Designing a minibinder against a DUF2020 protein

The target is a DUF2020 domain-containing protein from Pseudonocardiales, possibly just one domain of it, and the binder is a helical protein of 68 residues.

Target sequence: MRSFVFAAAVSFGVLAGCSSPEAPAPPPVPAPPPSPVAPVAPAAPEPAADGKCPYLEETAVERANGQRVSKVRLSAEPPPTCFFYALNGKPQLTVRPYAGDPAVAKAVVDQAAPIATSNPADQPPGWQGGMQTTGEGAVYAVAKGGNAVVVTTNQGQTVKAREVAKQAIASLGW

Starting binder: NQALFEKYREDLIGLAFLIESDEDFLDSARALLQENGVPPEQREELARLFLEEARKYREEEERRKREQ

A model of the two together, with the target as the first chain:
Amino acid sequence: MRSFVFAAAVSFGVLAGCSSPEAPAPPPVPAPPPSPVAPVAPAAPEPAADGKCPYLEETAVERANGQRVSKVRLSAEPPPTCFFYALNGKPQLTVRPYAGDPAVAKAVVDQAAPIATSNPADQPPGWQGGMQTTGEGAVYAVAKGGNAVVVTTNQGQTVKAREVAKQAIASLGW
Amino acid sequence: NQALFEKYREDLIGLAFLIESDEDFLDSARALLQENGVPPEQREELARLFLEEARKYREEEERRKREQ
């Protein structure tokens, strides 16, 4: 369509209102508040030394996981993460305790068993968390207050990890 | 049901040595079978059969310990 040329009918002084103070600009939209800093789970401990798991017998792991334990390694900080190895030299089951801040305990659980991909875990009584199977095995992760236990097994059933977690919790006195 | 019994026998006998309570053992047996897709009716039947088998193994293990 043809452009309509407006005659410059700007009356002298009448459109000074067009330069009226820009109405107080609506206050700038406040930046959204920074997201609350979610507690970050501490890095998973690594094996540091050969040793005996102070809260879990090798035979209990063998019975729950259905595999012989060839070696046990411990992380450095008490209570240690206990790493139980299969005859092929690979980890068969790992138990990670945490004791400290309740928010961090929850973060440890949620990292190990993400809510989006996990089923609810509620054993032993009073503990809450998640459990899932993965392509590499299964996880059972629970917390109560500032305490958490994460069990990872190379076996495809979460119930095996659950029973180890229950043993560890009982032995730790948690 | 016989094939499923043999398939899970070793796993459930291991758990039987770990779990002292019959009720807790039945719960774990049902959970393991459910995780492996066993239907509810077969699951209940198998869990009871495994409890009976577990009791035999616990009694035999106790007998062996007394003889040592």

The site is mostly helical, spanning target residues A60 to A64 and T158 to A170, along with loop residue Q157 and strand residue T133. The binder meets it chiefly with its first two helices. All structures and outcomes here are computed predictions, and none has been measured. Each trial changes binder residues in the running best and is compared with that design.

1. Binder S28, in helix 2, hydrogen-bonds to target R162 and E163, while loop residue E20 and helix 3 residue R64 make no lasting contact. Is the target predicted to be bound less tightly after E20→K, S28→A and R64→K? No, more tightly, and all three changes carry forward. A28 only grazes target V159, R162 and E163, neither lysine engages, and binder D27 gains a hydrogen bond to target Q123. The serine's hydrogen bonds seem dispensable, though no single change can take the credit.

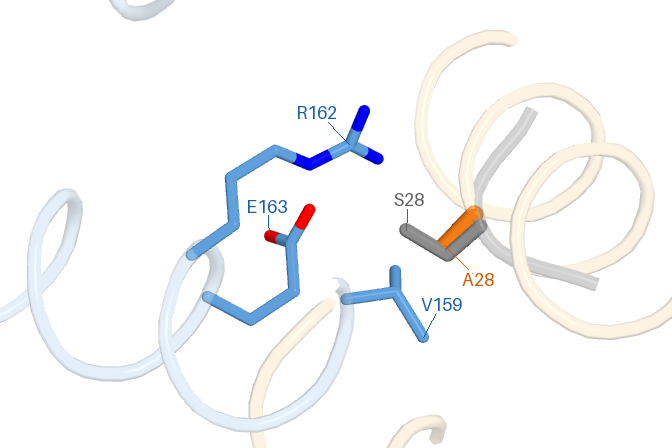
S28→A beside target V159, R162 and E163, with the old side chain gray, the new one orange and target residues blue. Here and below, any dashes link polar atoms that lie close in one sampled model; the description keeps to bonds found in a majority of the models.

2. Neither I13 in helix 1 nor P39 in a loop touches the target steadily. Do I13→M and P39→S sacrifice predicted binding strength? No, strength improves, and both join the running best. The new residues also stay clear of the target, so contacts do not explain the gain.

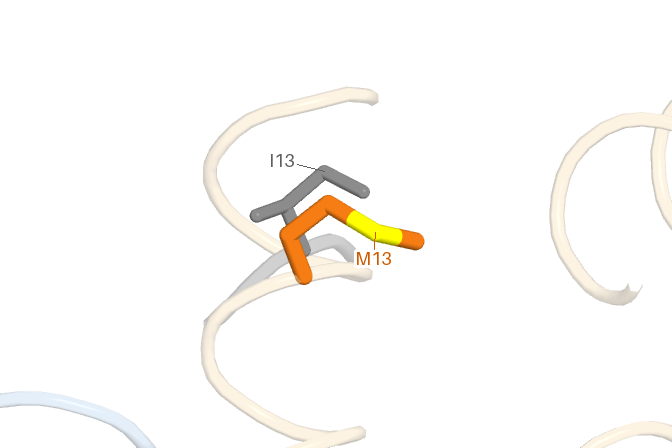
I13→M, with no target residue near enough to draw.

3. G14, in helix 1, brushes target R63 and A64, and A28 now rests on target E163. E35, in helix 2, lies against target Q157 and T158 and hydrogen-bonds to T158, including its backbone. With budget only for better predicted binding, does G14→M with A28→Q and E35→S qualify? It doesn't; binding falls sharply, and no reliable pose emerges. Serine is probably too short to replace the glutamate's hydrogen bonds, and glutamine may crowd position 28.

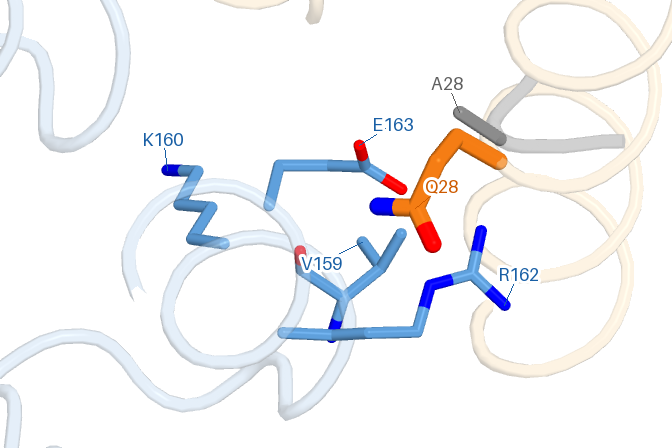
A28→Q, overlaid on the earlier pose, near target V159, K160, R162 and E163.

4. A28 rests on target E163, and N36, also in helix 2, grazes target Q157. Is the modelled hold looser after A28→R and N36→F? Yes, much looser, with no trustworthy pose. Arginine could in principle pair with E163, but it may lack room and be repelled by target R162.

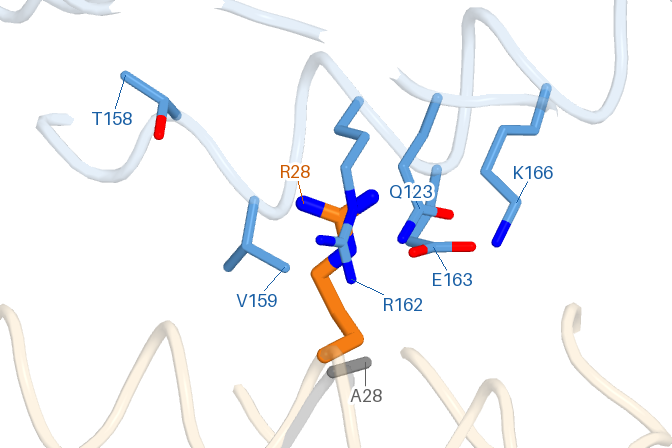
A28→R, overlaid on the earlier pose, near target V159, R162 and E163.

5. In helix 1, D11 forms a salt bridge with target K160, G14 brushes target R63 and A64, and L15 packs against target A64 and E163. Do D11→S, G14→K and L15→K cost predicted strength? Yes, a great deal, and the binder's placement becomes uncertain. Removing an acid and adding two lysines near R63 and K160 plausibly turns attraction into repulsion, while giving up a hydrophobic contact.

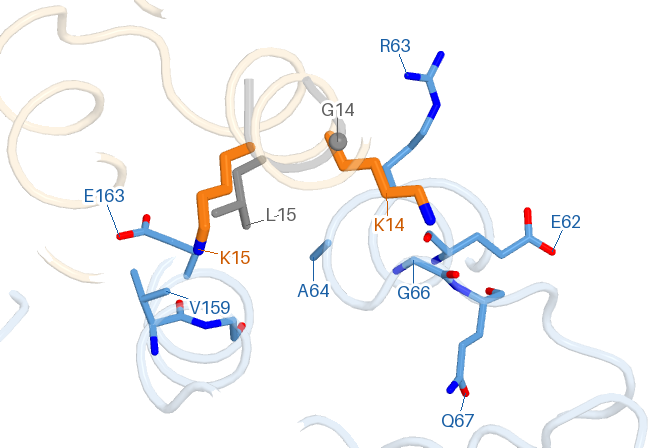
L15→K and G14→K, overlaid on the earlier pose, near target R63, A64, K160 and E163.

6. D11 pairs with target K160, L15 sits against target A64 and E163, and L32 in helix 2 covers target V159. If only predicted gains are affordable, does D11→E with L15→A and L32→T make the cut? It doesn't; binding drops steeply, without a dependable pose. The negative charge is retained, so shrinking two leucines is the likelier cause.

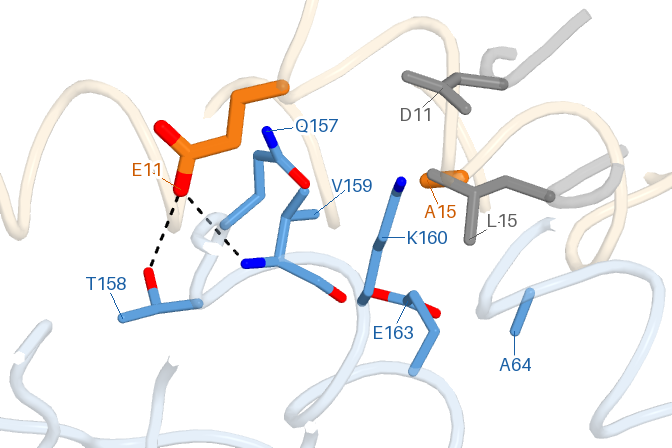
L15→A and D11→E near target A64, V159, K160 and E163.

7. In helix 1, M13 has no steady partner, while L18 nestles against target A60, A64 and E163. L32 covers target V159. Is a weaker grip expected after M13→F, L18→H and L32→Y? Yes, far weaker, and no pose is convincing. A polar histidine ring probably suits the two alanines poorly, although its effect is not isolated.

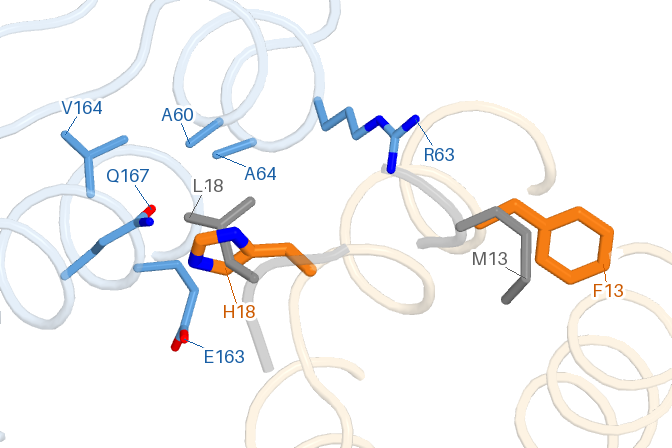
L18→H and M13→F, with target A60, A64, E163 and V164.

8. F17, in helix 1, lies across target T59, A60 and R63, and L32 covers target V159. Do F17→Y and L32→V give up computed binding strength? Yes, strength is lost, and the running best stands. Both new residues keep their partners, and binder D11 gains a hydrogen bond to target Q157, but binder A31 loses contact with V159. The shorter valine may leave V159 less well covered.

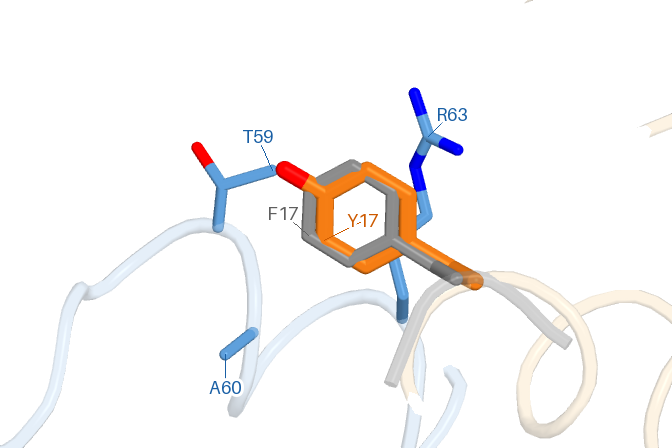
F17→Y beside target T59, A60 and R63.

9. D11 both packs against target K160 and forms a salt bridge with it, while G14 skims target R63 and A64. On a budget reserved for predicted improvements, does D11→E with G14→W qualify? It doesn't; binding goes down. E11 keeps the bridge but not the packing, and W14 settles on R63. Binder F17 leaves target T59 and A60, and binder L18 trades target E163 for Q167. Tryptophan can be accommodated, but it may displace its neighbours.

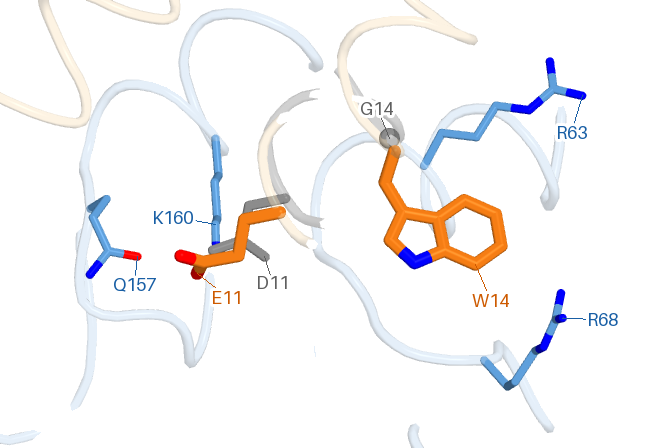
D11→E and G14→W near target R63, R68, Q157 and K160.

10. L18 contacts target A60, A64 and E163. In helix 2, D27 forms a salt bridge with target R162, and L32 covers target V159. Is the target predicted to be held less tightly after L18→F, D27→E and L32→Y? Yes, much less tightly. F18 keeps the alanines but exchanges E163 for Q167, E27 keeps the bridge, and Y32 touches Q157 as well as V159. Binder L15 loses target A64 and binder F17 loses target T59, suggesting that the larger rings disturb the fit of helix 1.

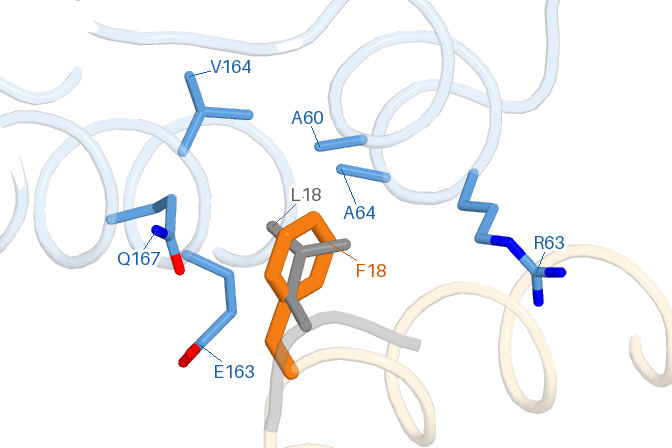
L18→F near target A60, A64, E163 and Q167.

11. G14 skims target R63 and A64, and L15 packs against target A64 and E163. Do G14→F and L15→P sacrifice expected strength? Yes, heavily, leaving no credible pose. Proline removes the leucine's packing surface and lacks the backbone NH that a helix needs, so it may distort helix 1.

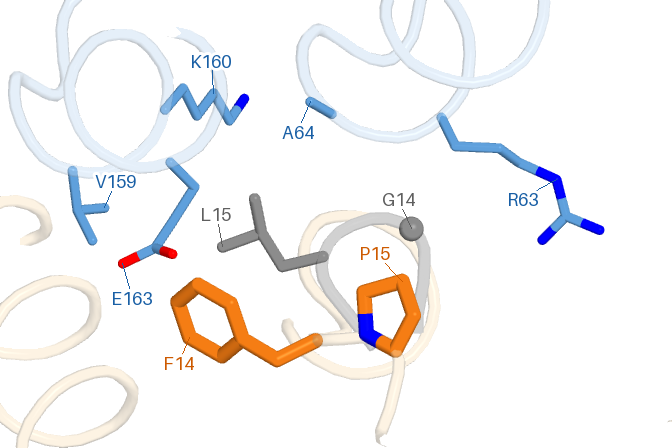
L15→P and G14→F, overlaid on the earlier pose, near target R63, A64 and E163.

12. G14 lies near target R63 and A64, L18 contacts target A60, A64 and E163, and E35 hydrogen-bonds to target T158. If funding requires better predicted binding, does G14→S with L18→V and E35→S earn it? It doesn't; binding declines greatly and the pose is unresolved. Valine and serine probably fall short of the surfaces that L18 and E35 reach.

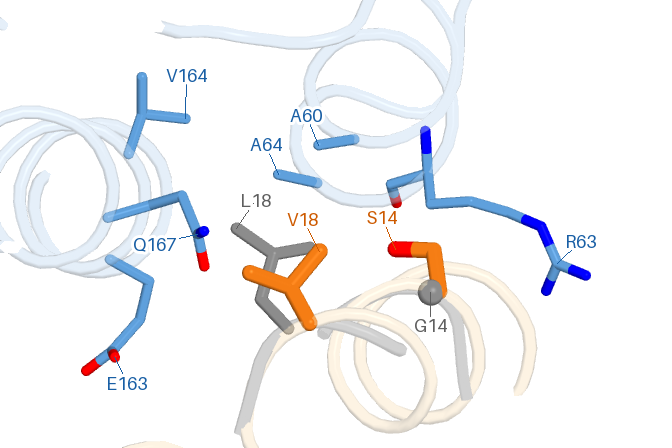
L18→V and G14→S, overlaid on the earlier pose, near target A60, R63, A64 and E163.

13. Along helix 2, D24 grazes target K166, D27 pairs with target R162, and N36 grazes target Q157. Is modelled binding less tight after D24→Y, D27→E and N36→Q? No, about equally tight, and the changes are not kept. Y24 finds no steady partner, and Q36 hydrogen-bonds to the backbone of target G156. E27 keeps the bridge and hydrogen-bonds to target Q123, but approaches the like charge of target E163. Binder E35 gains target T133 while binder A31 loses target V159, so gains and losses may cancel.

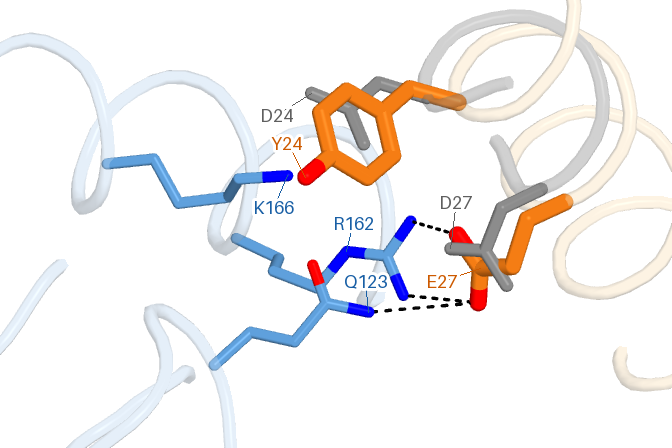
D27→E and D24→Y near target Q123, R162 and K166.

14. Loop residue I19 leans on target E163, L32 covers target V159, and E35 hydrogen-bonds to target T158. Do I19→N, L32→W and E35→H cost computed strength? Yes, the loss is large, and no pose can be trusted. Histidine lacks the carboxylate that accepts a hydrogen bond from the T158 backbone, and tryptophan may fit poorly beside V159.

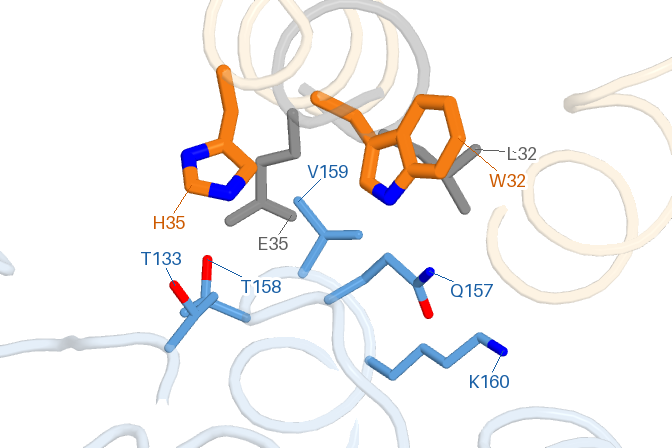
E35→H and L32→W near target Q157, T158 and V159.

15. F5 and A16, in helix 1, have no lasting target contact, while I19 leans on target E163. With budget only for predicted gains, does F5→Y with A16→I and I19→V qualify? It qualifies; binding goes up, and all three carry forward. Y5 and I16 stay off the target, and V19 only brushes E163. Binder F17 loses target T59 and A60, and binder A31 loses target V159. The contacts do not explain the gain, which might come from packing within the binder.

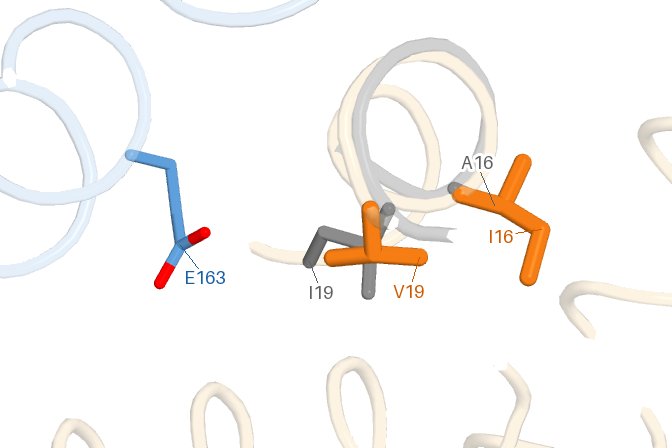
I19→V and A16→I, with target E163.

16. In the new running best, A28 grazes target V159, R162 and E163, E35 hydrogen-bonds to target T158, and E61 in helix 3 forms a salt bridge with target R63. Is a looser hold predicted after A28→R, E35→D and E61→Q? Yes, far looser, with no reliable pose. Aspartate keeps the charge but may not reach T158, glutamine cannot form the salt bridge, and arginine may again crowd position 28.

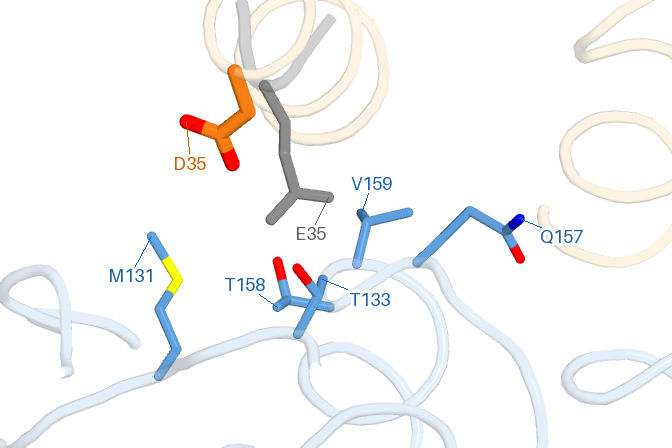
E35→D, overlaid on the earlier pose, near target Q157, T158 and V159.

17. L18 now packs against target R63, A64, E163 and V164, while V19 brushes target E163 and D27 brushes target R162. Do L18→A, V19→A and D27→P sacrifice modelled strength? Yes, severely, and the binder finds no convincing placement. Alanine probably leaves a gap where leucine spans two target helices, and proline may strain helix 2.

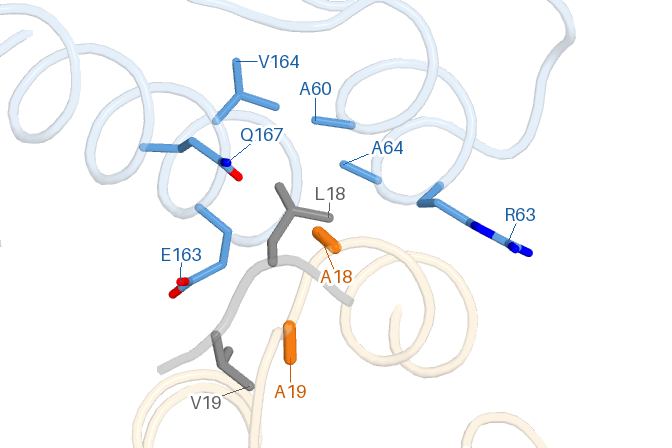
L18→A and V19→A, overlaid on the earlier pose, near target R63, A64, E163 and V164.

18. Loop residue K20 just reaches target A170, and E35 packs against and hydrogen-bonds to target T158. If only better predicted binding merits the expense, does K20→F with E35→T qualify? It doesn't; binding drops sharply, without a dependable pose. Since K20 is peripheral, threonine's short reach and missing charge are the likelier cause.

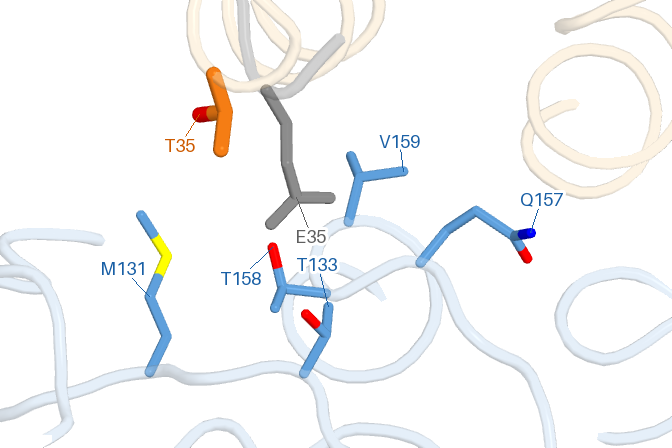
E35→T, overlaid on the earlier pose, near target Q157, T158 and V159.

The best design overall comes from trial 15 and carries F5→Y, I13→M, A16→I, I19→V, E20→K, S28→A, P39→S and R64→K. Its interface is modelled with confidence, and it is predicted to bind far better than the starting design.

Final binder: NQALYEKYREDLMGLIFLVKSDEDFLDAARALLQENGVSPEQREELARLFLEEARKYREEEERKKREQ

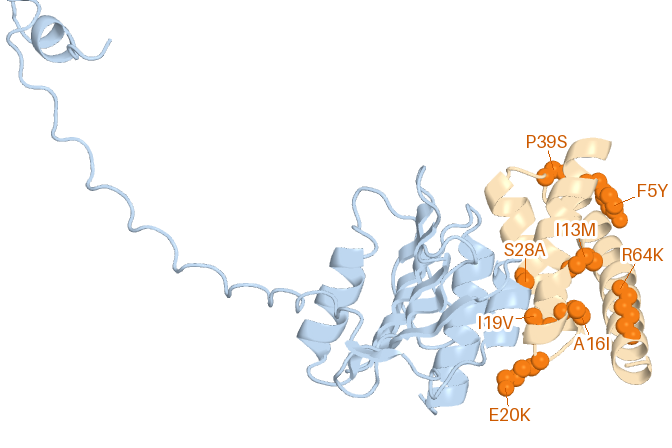
The final complex, with the target pale blue, the binder pale orange and side chains that differ from the start as orange spheres.

For this target, the predictions favor a hydrophobic centre of three binder leucines: L15 against target A64, V159 and E163, L18 against target R63, A64, E163 and V164, and L32 against target Q157 and V159. Binder F17 adds packing on R63. Around these they favor binder acids: D11 paired with target K160, E61 paired with target R63, and a full-length glutamate at 35 to hydrogen-bond with target T158 and its backbone.

They disfavor smaller, polar or aromatic substitutes for the leucines, any tested replacement of E35 or G14, long side chains at binder position 28, and proline in the contacting helices. Because changes always came in groups, these preferences are inferences. The predicted gains come from keeping the central contacts while altering residues at the rim or away from the target.